The starting design was a 64-residue helical minibinder that lay with its first helix across a surface of an MBL fold metallo-hydrolase from Alphaproteobacteria. The structures and binding effects described here all came from calculation, and none was tested by experiment.

Target sequence: MLTEPFVTDYCRANIWLVHGRDLDMLVDTGLGICPLAPELDTTPGKPLLAVATHVHLDHVGSLHEFSWRAGPCIEAPFFENMPDEATYANMFRNFPGDVSELPYPGWHSAGYAIRPAPLHRLLDEGEMIDLGDRRFTVLHLPGHSPGSIGLFDELDGTLFSGDAIHGGHLVDDMPDSDRTAYRATMRRLIDLPVRVAHGGHADSIDGARMREIAQDYLRRNGG

Starting design: MRRRRWTPEDDRAYAVWALSHRVFARNGGDDPETIRRMREAIEEARGDPERLRRAFRERGLLDD

Co-folded model of the target and the binder:
């Protein structure tokens, strides 16, 4: 059973908590402006695997709060130190945008830092996360970032897509982006039997809308 | 945990933030002159992504 994403006004990225029979799975962790763990509907003593879809700041900000952490093998070295050139945390320090809730009065973005969160489990294409009653296959979906991953339930067609695809503006032109890889990812997503995509941003989209977005991307970017 | 529906205002805010990230990352990051020029452009744009794109272009920060 999926829970609705926890998206606060200060965390532009979606946070997904998936309750399984034997294991809970958290997909992304926001900016980390406020503590995330106290806001989660979790069961004491039940294991929780925190999964980052990629290393960008708005997905890894609270990852350090969780004792069992997974993420993309390709980006794993960056989780050791959370460097500005991989996370873009320095951009948020200078340009926080609208932060709708402050952790405390007088908070200022100039002090923003992402704490190191070394991964315990490195995820690559075809690996499986088993919650007991649900299983998610890891998909390598590069383009937005080199290590961007999705989590796909092949039985019910649920995709946690991160920033690889969603209903908002798709970003393909960061220094670590690769438009050639992104075109290949979009071709793959068109053929994937997705029923619903829960993205890193915007509202969830159905499979038809996801395929339309992927097709639109290919039309704008050379097929 | 609860999530607000994505509004047109959220979409504009995200577009502004995403564009600012790209410009910052590609123009040397923490360079004080880059930061100053970006702040000017962001203030001029008043939350409109198309105005922001123009303001960045006029300052030599975007060459799309």
């Amino acid at each position: 059973m999926l829970t609705e994403p926890f998206v606060t006004d200060y965390c532009r990225a979606n946070i997904w908590l998936v309750h399984g029979r034997d294991l809970d799975m958290l997909v992304d962790t926001g900016l980390g402006i406020c503590p995330l763990a106290p806001e989660l509907d979790t069961t004491p003593g039940k294991p929780l695997l925190a999964v980052a879809t990629h290393v960008h700041l708005d997905h890894v900000g609270s990852l350090h709060e969780f004792s069992w952490r997974a993420g993309p093998c390709i980006e794993a070295p960056f989780f050791e130190n959370m460097p500005d050139e991989a996370t873009y945390a320095n951009m948020f320090r200078n340009f926080p945008g609208d932060v709708s809730e402050l952790p405390y009065p007088g908070w200022h973005s100039a002090g923003y830092a992402i704490r190191p969160a070394p991964l315990h489990r490195l995820l690559d294409e075809g690996e499986m996360i088993d919650l007991g009653d649900r299983r998610f296959t890891v998909l390598h979906l590069p383009g937005h970032s080199p290590g961007s991953i999705g989590l796909f339930d092949e039985l019910d067609g649920t995709l946690f897509s991160g920033d690889a695809i969603h209903g908002g503006h798709l970003v393909d032109d960061m220094p670590d982006s690769d438009r050639t890889a992104y075109r290949a990812t979009m071709r793959r997503l068109i053929d994937l039997p997705v029923r619903v995509a829960h993205g890193g941003h915007a509202d969830s989209i159905d499979g038809a809308r996801m395929r339309e977005i992927a097709q639109d991307y290919l039309r704008r970017n050379g097929g | 945990m609860r999530r607000r529906r994505w509004t047109p205002e959220d979409d504009r805010a995200y577009a502004v933030w995403a564009l600012s990230h790209r410009v910052f990352a590609r123009n040397g990051g923490d360079d004080p002159e880059t930061i100053r020029r970006m702040r000017e452009a962001i203030e001029e744009a008043r939350g409109d992504p198309e105005r922001l794109r123009r303001a960045f272009r006029e300052r030599g920060l975007l060459d799309d």

The binder's N-terminal loop used R3 and R4 to form salt bridges with target D203 and D9, while W6 rested on target A202 and D203. Along the first helix, Y14 met target H169 and H201, W17 met target R12, L31 and D58, and H21 lay against target L57, M91 and M174. Binder F24 and the second helix gathered around target F95. Each mutant was compared with the parent sequence, the best design up to that point.

The mutant R3Y/W6Y was predicted to bind much worse. R3 had provided the salt bridge to target D203 and hydrogen bonds to target N14 and the A202 backbone, whereas the uncharged tyrosine merely lay against target M1. Y6 kept the contacts of the tryptophan, so the lost polar anchor seemed the likelier cause.

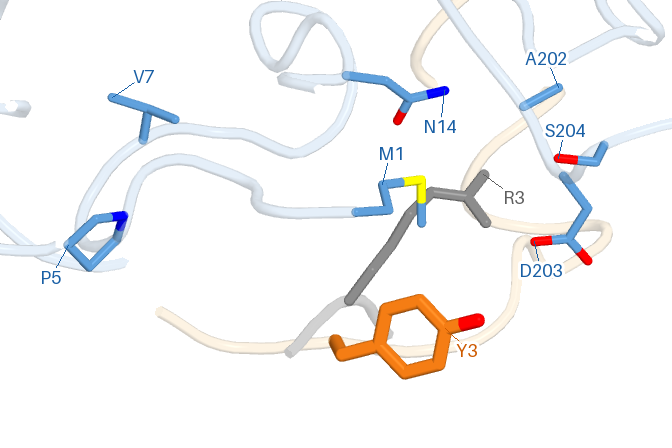
R3Y near target N14, A202 and D203, with the old side chain in gray, the new one in orange and target residues in blue. Throughout, dashed lines are the polar contacts of just the one model drawn; the text follows the consensus of the predictions, so the two can differ.

Combining Y14F, S20R and R39F was computed to be highly unfavorable. Y14 had lain on target H169 and H201, S20 had grazed target M91, and R39 had rested on target F95. The mutant could not be placed reliably, leaving no new contacts from which to assign blame.

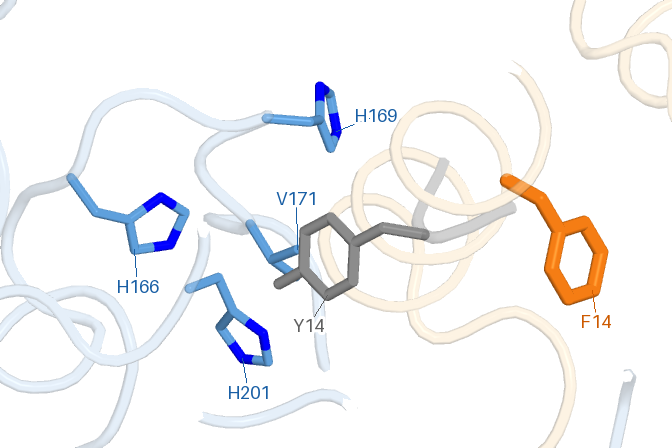
Y14F, laid onto the parent's pose, with target H166, H169, V171 and H201.

W17Q with I35L was disfavored by the calculation. The glutamine left the tryptophan's partners and hydrogen-bonded to target T8 and the backbone of target F95 and P96, while L35 stayed on target N94 and F95. The new polar bonds apparently did not make up for the loss of a broad aromatic surface.

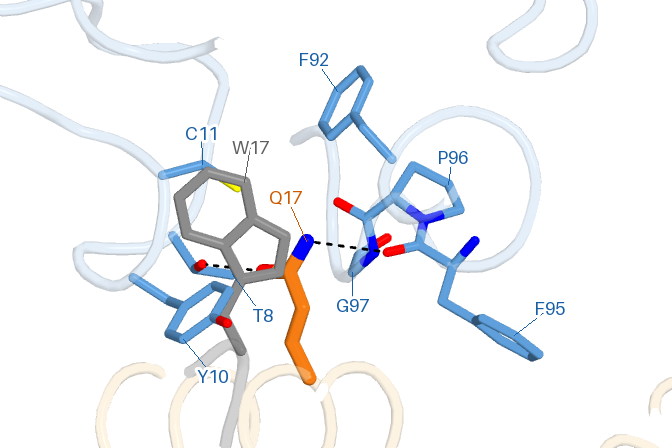
W17Q among target T8, Y10, F95, P96 and G97.

For R3V, Y14L and W17V together, the prediction was much worse binding. No dependable arrangement of the complex emerged. Smaller aliphatic groups had replaced both the arginine paired with target D203 and two rings in the first helix, probably removing too much support at once.

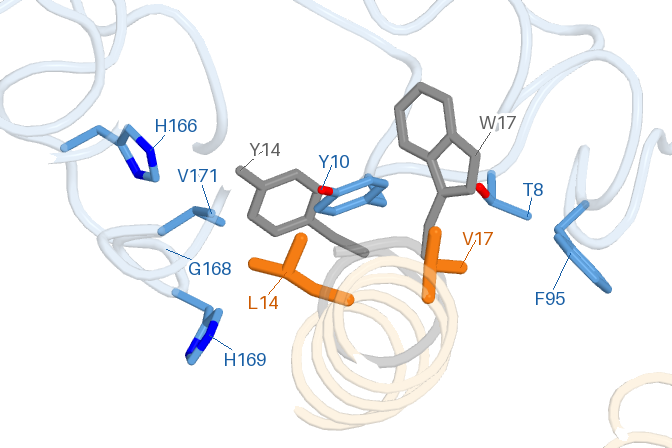
W17V and Y14L with target Y10, F95, H169 and V171.

The pair F24D and A25L was predicted to be strongly deleterious, and the binder's position became uncertain. F24 had fitted among target N90, M91, N94 and F95, where an aspartate would be expected to pay for shedding water. Leucine may also have crowded target Y88 and P175, the neighbors of A25.

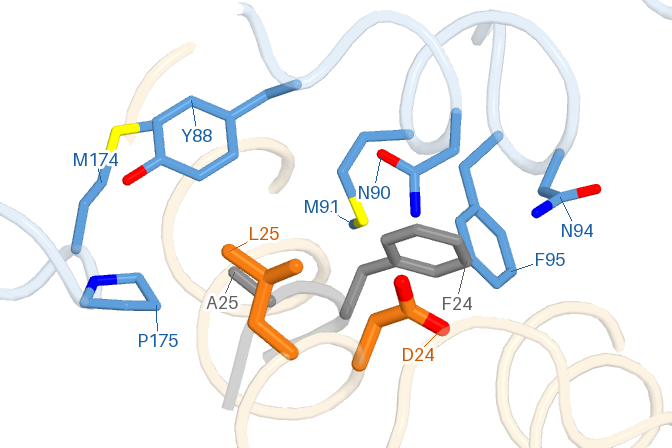
F24D and A25L beside target Y88, M91, F95 and P175.

Y14W, R26Y and I42V were together predicted to be neutral. The larger ring at position 14 added target Y10 and V171 to its partners and hydrogen-bonded to the H169 backbone. Y26 gave up the arginine's hydrogen bonds to the backbone of target D173 and M174, and V42 remained on target F95. Gains and losses may have canceled, and the edits were not kept.

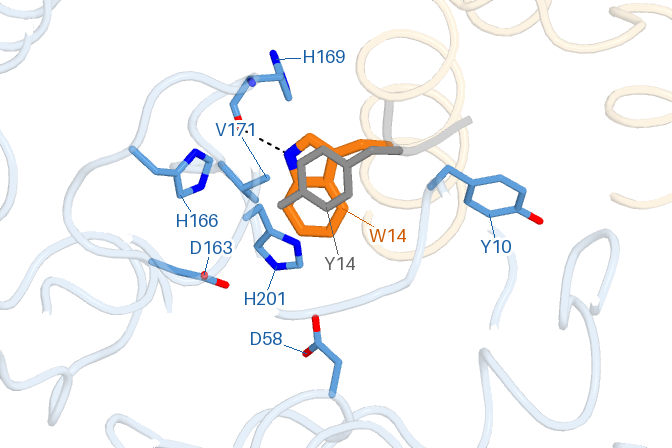
Y14W with target Y10, H169, V171 and H201.

The calculation strongly disfavored the mutant W6K/D11Y/W17N, for which it found no convincing placement. The edits exchanged both interface tryptophans for polar residues and put a bulky ring where D11 had skimmed target G168 and H169. Lost packing was a plausible cause, although no single edit could be held responsible.

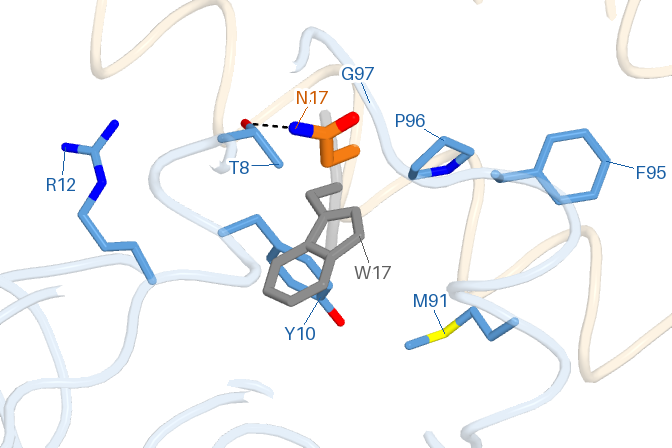
W17N near target Y10, R12, M91 and F95.

F24Y combined with A25W was predicted to bind far worse. Y24 hydrogen-bonded to target N90 and N94, and W25 added target N90 to the alanine's contacts with Y88 and P175. However, the binder shifted, and its W17 came away from target R12 and D58. Extra bulk at this end of the helix may have displaced the rest.

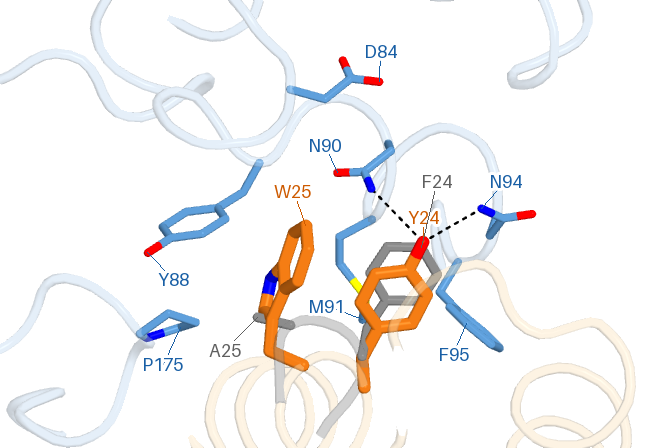
F24Y and A25W with target Y88, N90, N94 and P175.

A large loss of binding was predicted for W17G, R22Q and R39M. Glycine left almost no contact where the tryptophan had been, and it also tends to destabilize helices. Q22 lay along target V171, D173 and M174 without the arginine's salt bridge to D173, while M39 stayed on target F95. The binder moved, perhaps because neighboring supports had gone together.

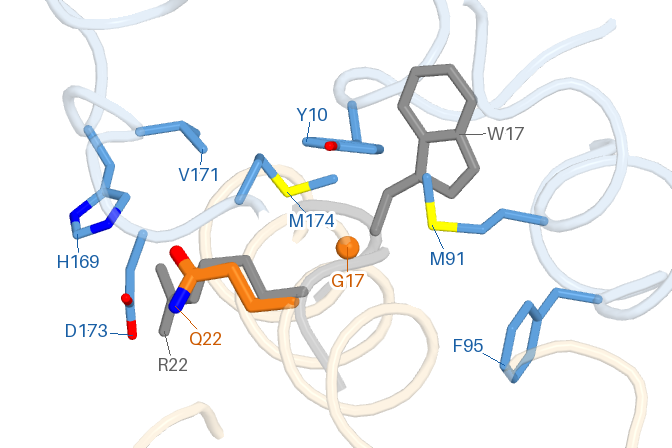
R22Q and W17G near target Y10, V171, D173 and M174.

The mutant Y14F/S20R/H21M was predicted to bind better and became the parent sequence. F14 kept target H169 and H201 and gained Y10 and V171, while R20 only brushed target M91 and G97. M21 added target Y88 to the histidine's partners, L57, M91 and M174, and a flexible, nonpolar chain plausibly suited this hydrophobic cluster. Since Y14F and S20R had fared badly alongside R39F, the difference lay in gaining H21M, keeping R39, or both.

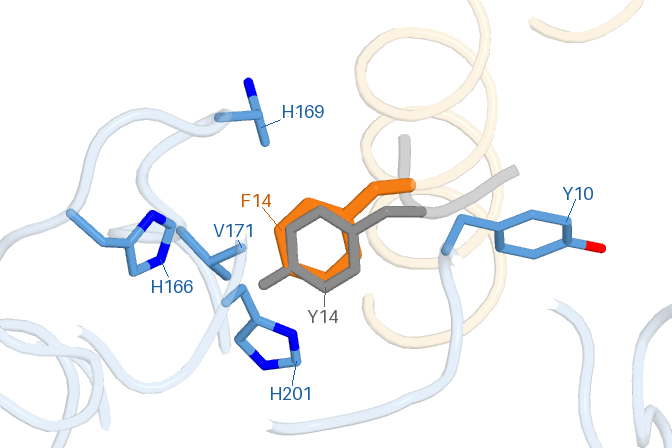
Y14F with target Y10, H169, V171 and H201.

W17F and R22K left predicted binding about the same and were not adopted. In the new parent sequence W17 lay on target C11 and M91, and phenylalanine did likewise. Lysine preserved the salt bridge to target D173. An aromatic ring and a positive charge thus appeared to suffice at these positions.

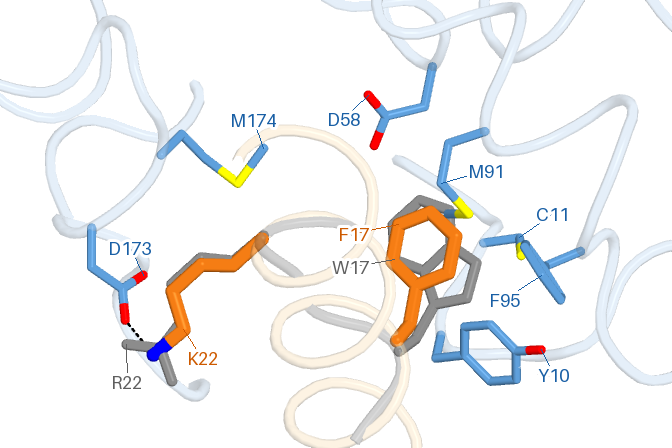
W17F and R22K with target C11, M91 and D173.

M21I with I35W was computed to be unfavorable. Isoleucine retained target Y88, M91 and M174 but no longer reached L57, possibly because it is shorter and branches close to the backbone. W35 gained target F95 while binder F24 lost it, so the larger residue may simply have competed with its neighbor.

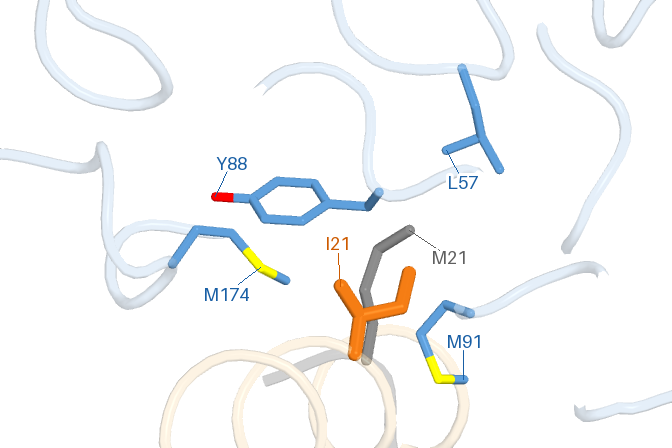
M21I among target L57, Y88, M91 and M174.

Together, D11E, M21S and M38R were predicted to be severely deleterious, and no reliable complex was obtained. Serine was probably too small and polar for the cluster that M21 had filled. The other edits brought a charge to a contact with target F95 and lengthened the residue that hydrogen-bonded to the target H169 backbone, and either could have contributed.

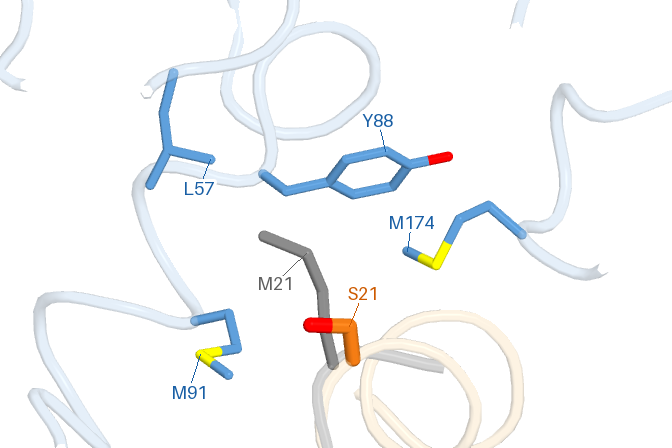
M21S, laid onto the parent's pose, with target L57, Y88, M91 and M174.

A15E and R26E were favored by the calculation, and both entered the parent sequence. E15 lay against target H169, as the alanine had. E26 lost the arginine's backbone hydrogen bonds and made only glancing contact with target D173 and P175. Elsewhere, binder D11, A18 and R20 settled against target H169, V171 and F95, respectively. Those contacts had also appeared in the disfavored M21I/I35W mutant, so they did not readily explain the gain.

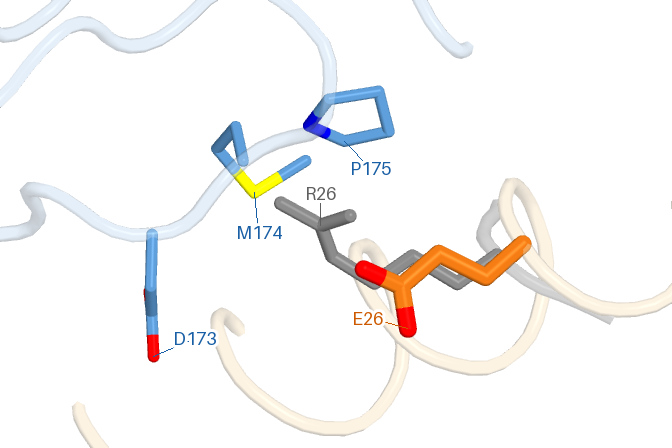
R26E beside target D173, M174 and P175.

The mutant R5V/M21L/I42T was predicted to bind worse. Position 5 remained marginal to the interface, and T42 all but lost the isoleucine's contact with target F95. Like isoleucine before it, leucine at position 21 missed target L57 while keeping Y88, M91 and M174. The repetition suggested that methionine's reach mattered, although neither replacement was tested alone.

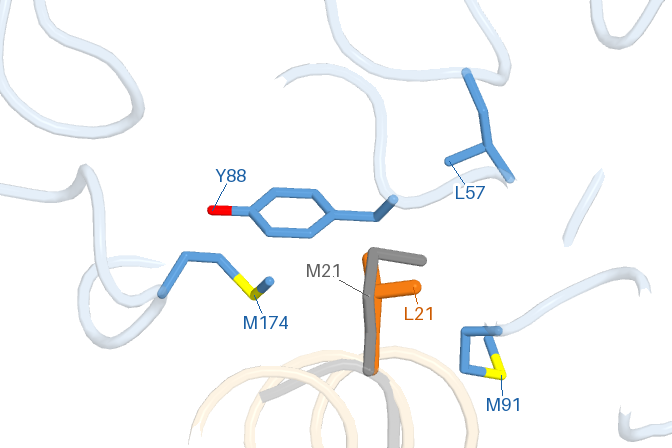
M21L among target L57, Y88, M91 and M174.

F24Y with R51A was computed to be neutral, and the parent sequence stood. Y24 kept the phenylalanine's packing and added a hydrogen bond to target N94, while position 51 had no consistent target contact before or after. This tolerance pointed to A25W as the likelier trouble in the earlier F24Y mutant, though the background had since changed.

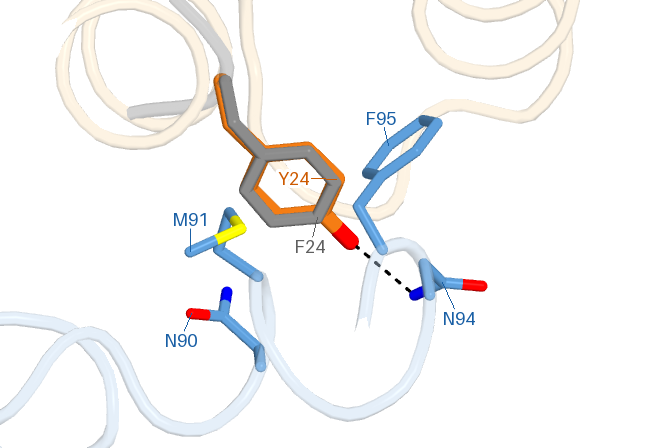
F24Y with target N90, M91, N94 and F95.

Little change in binding was predicted for A18S, R20Q and R39N, which were not carried forward. S18 stayed on target V171. Q20 lost the salt bridge that R20 by then made with target D98, N39 lost a hydrogen bond to the target N94 backbone, and both drew away from target F95. Evidently these arginines were dispensable here, perhaps because exposed polar contacts compete with water.

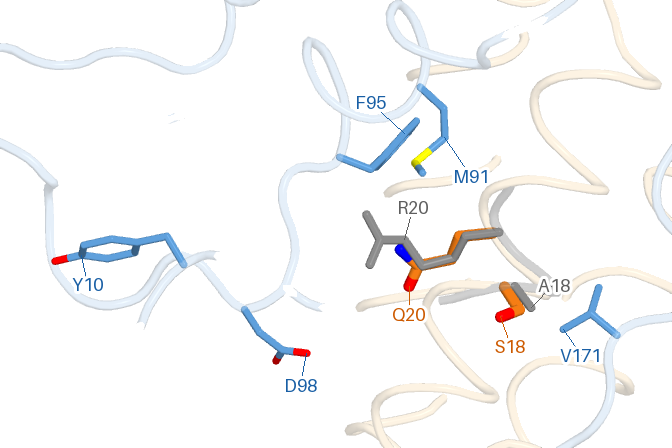
R20Q and A18S near target M91, F95, D98 and V171.

The combination of M1L and E15L was predicted to bind much worse. Binder M1 had scarcely met the target, whereas L1 lay against target L2, E4, P5 and E39. L15 remained on target H169, but binder D11 lost its packing on target G168 and H169, and W17 left target D58. New contacts at the terminus may have come at the expense of the helix's seating, although the two edits could not be separated.

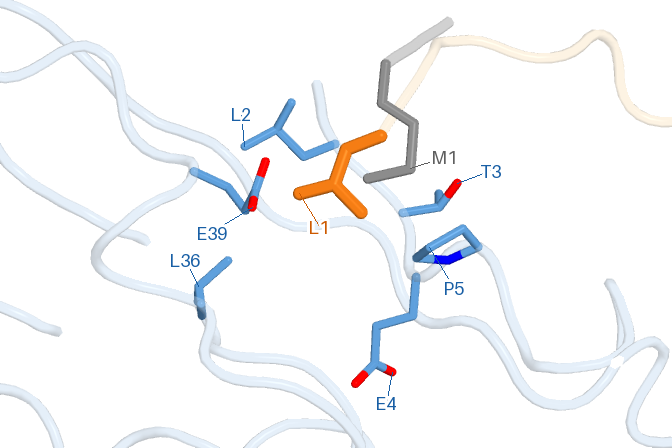
M1L near target L2, E4, P5 and E39.

The best design overall carried Y14F, A15E, S20R, H21M and R26E. It was predicted to bind far better than the starting design, and its interface was modeled with confidence.

Final design: MRRRRWTPEDDRAFEVWALRMRVFAENGGDDPETIRRMREAIEEARGDPERLRRAFRERGLLDD

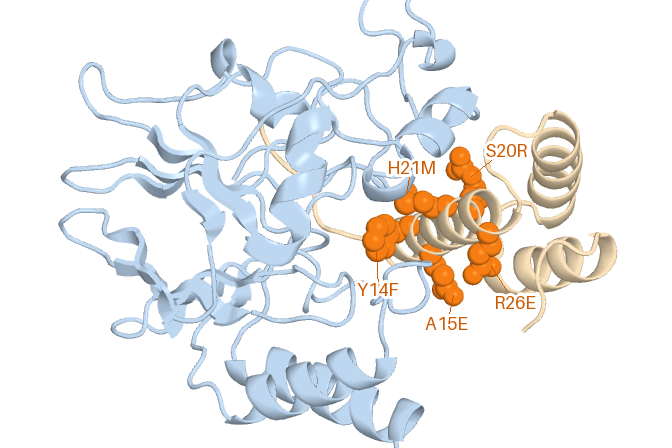
The whole final complex, with the target in pale blue, the binder in pale orange and the side chains that differ from the start as orange spheres.

For this target, the predictions favored a helix with a well-fitted aromatic and hydrophobic face. That meant an aromatic ring at binder position 14 against target Y10, H169, V171 and H201, and tryptophan or phenylalanine at 17 against target C11 and M91. Methionine at 21 spanned target L57, Y88, M91 and M174, and phenylalanine or tyrosine at 24 lay beside target M91 and F95. Alanine suited position 25, next to target Y88 and P175, while nonpolar residues at 38 and 42 covered target F95.

Around this core, the favored design kept a positive charge at 22 for target D173, R4 for target D9, and D11 for the target H169 backbone. It also had glutamates at 15 and 26, whose separate contributions remained unresolved. With the caution that edits always came in groups, the predictions argued against replacing R3, placing small or polar residues at 17, shortening or branching the side chain at 21, putting a charge at 24, or adding bulk at 25.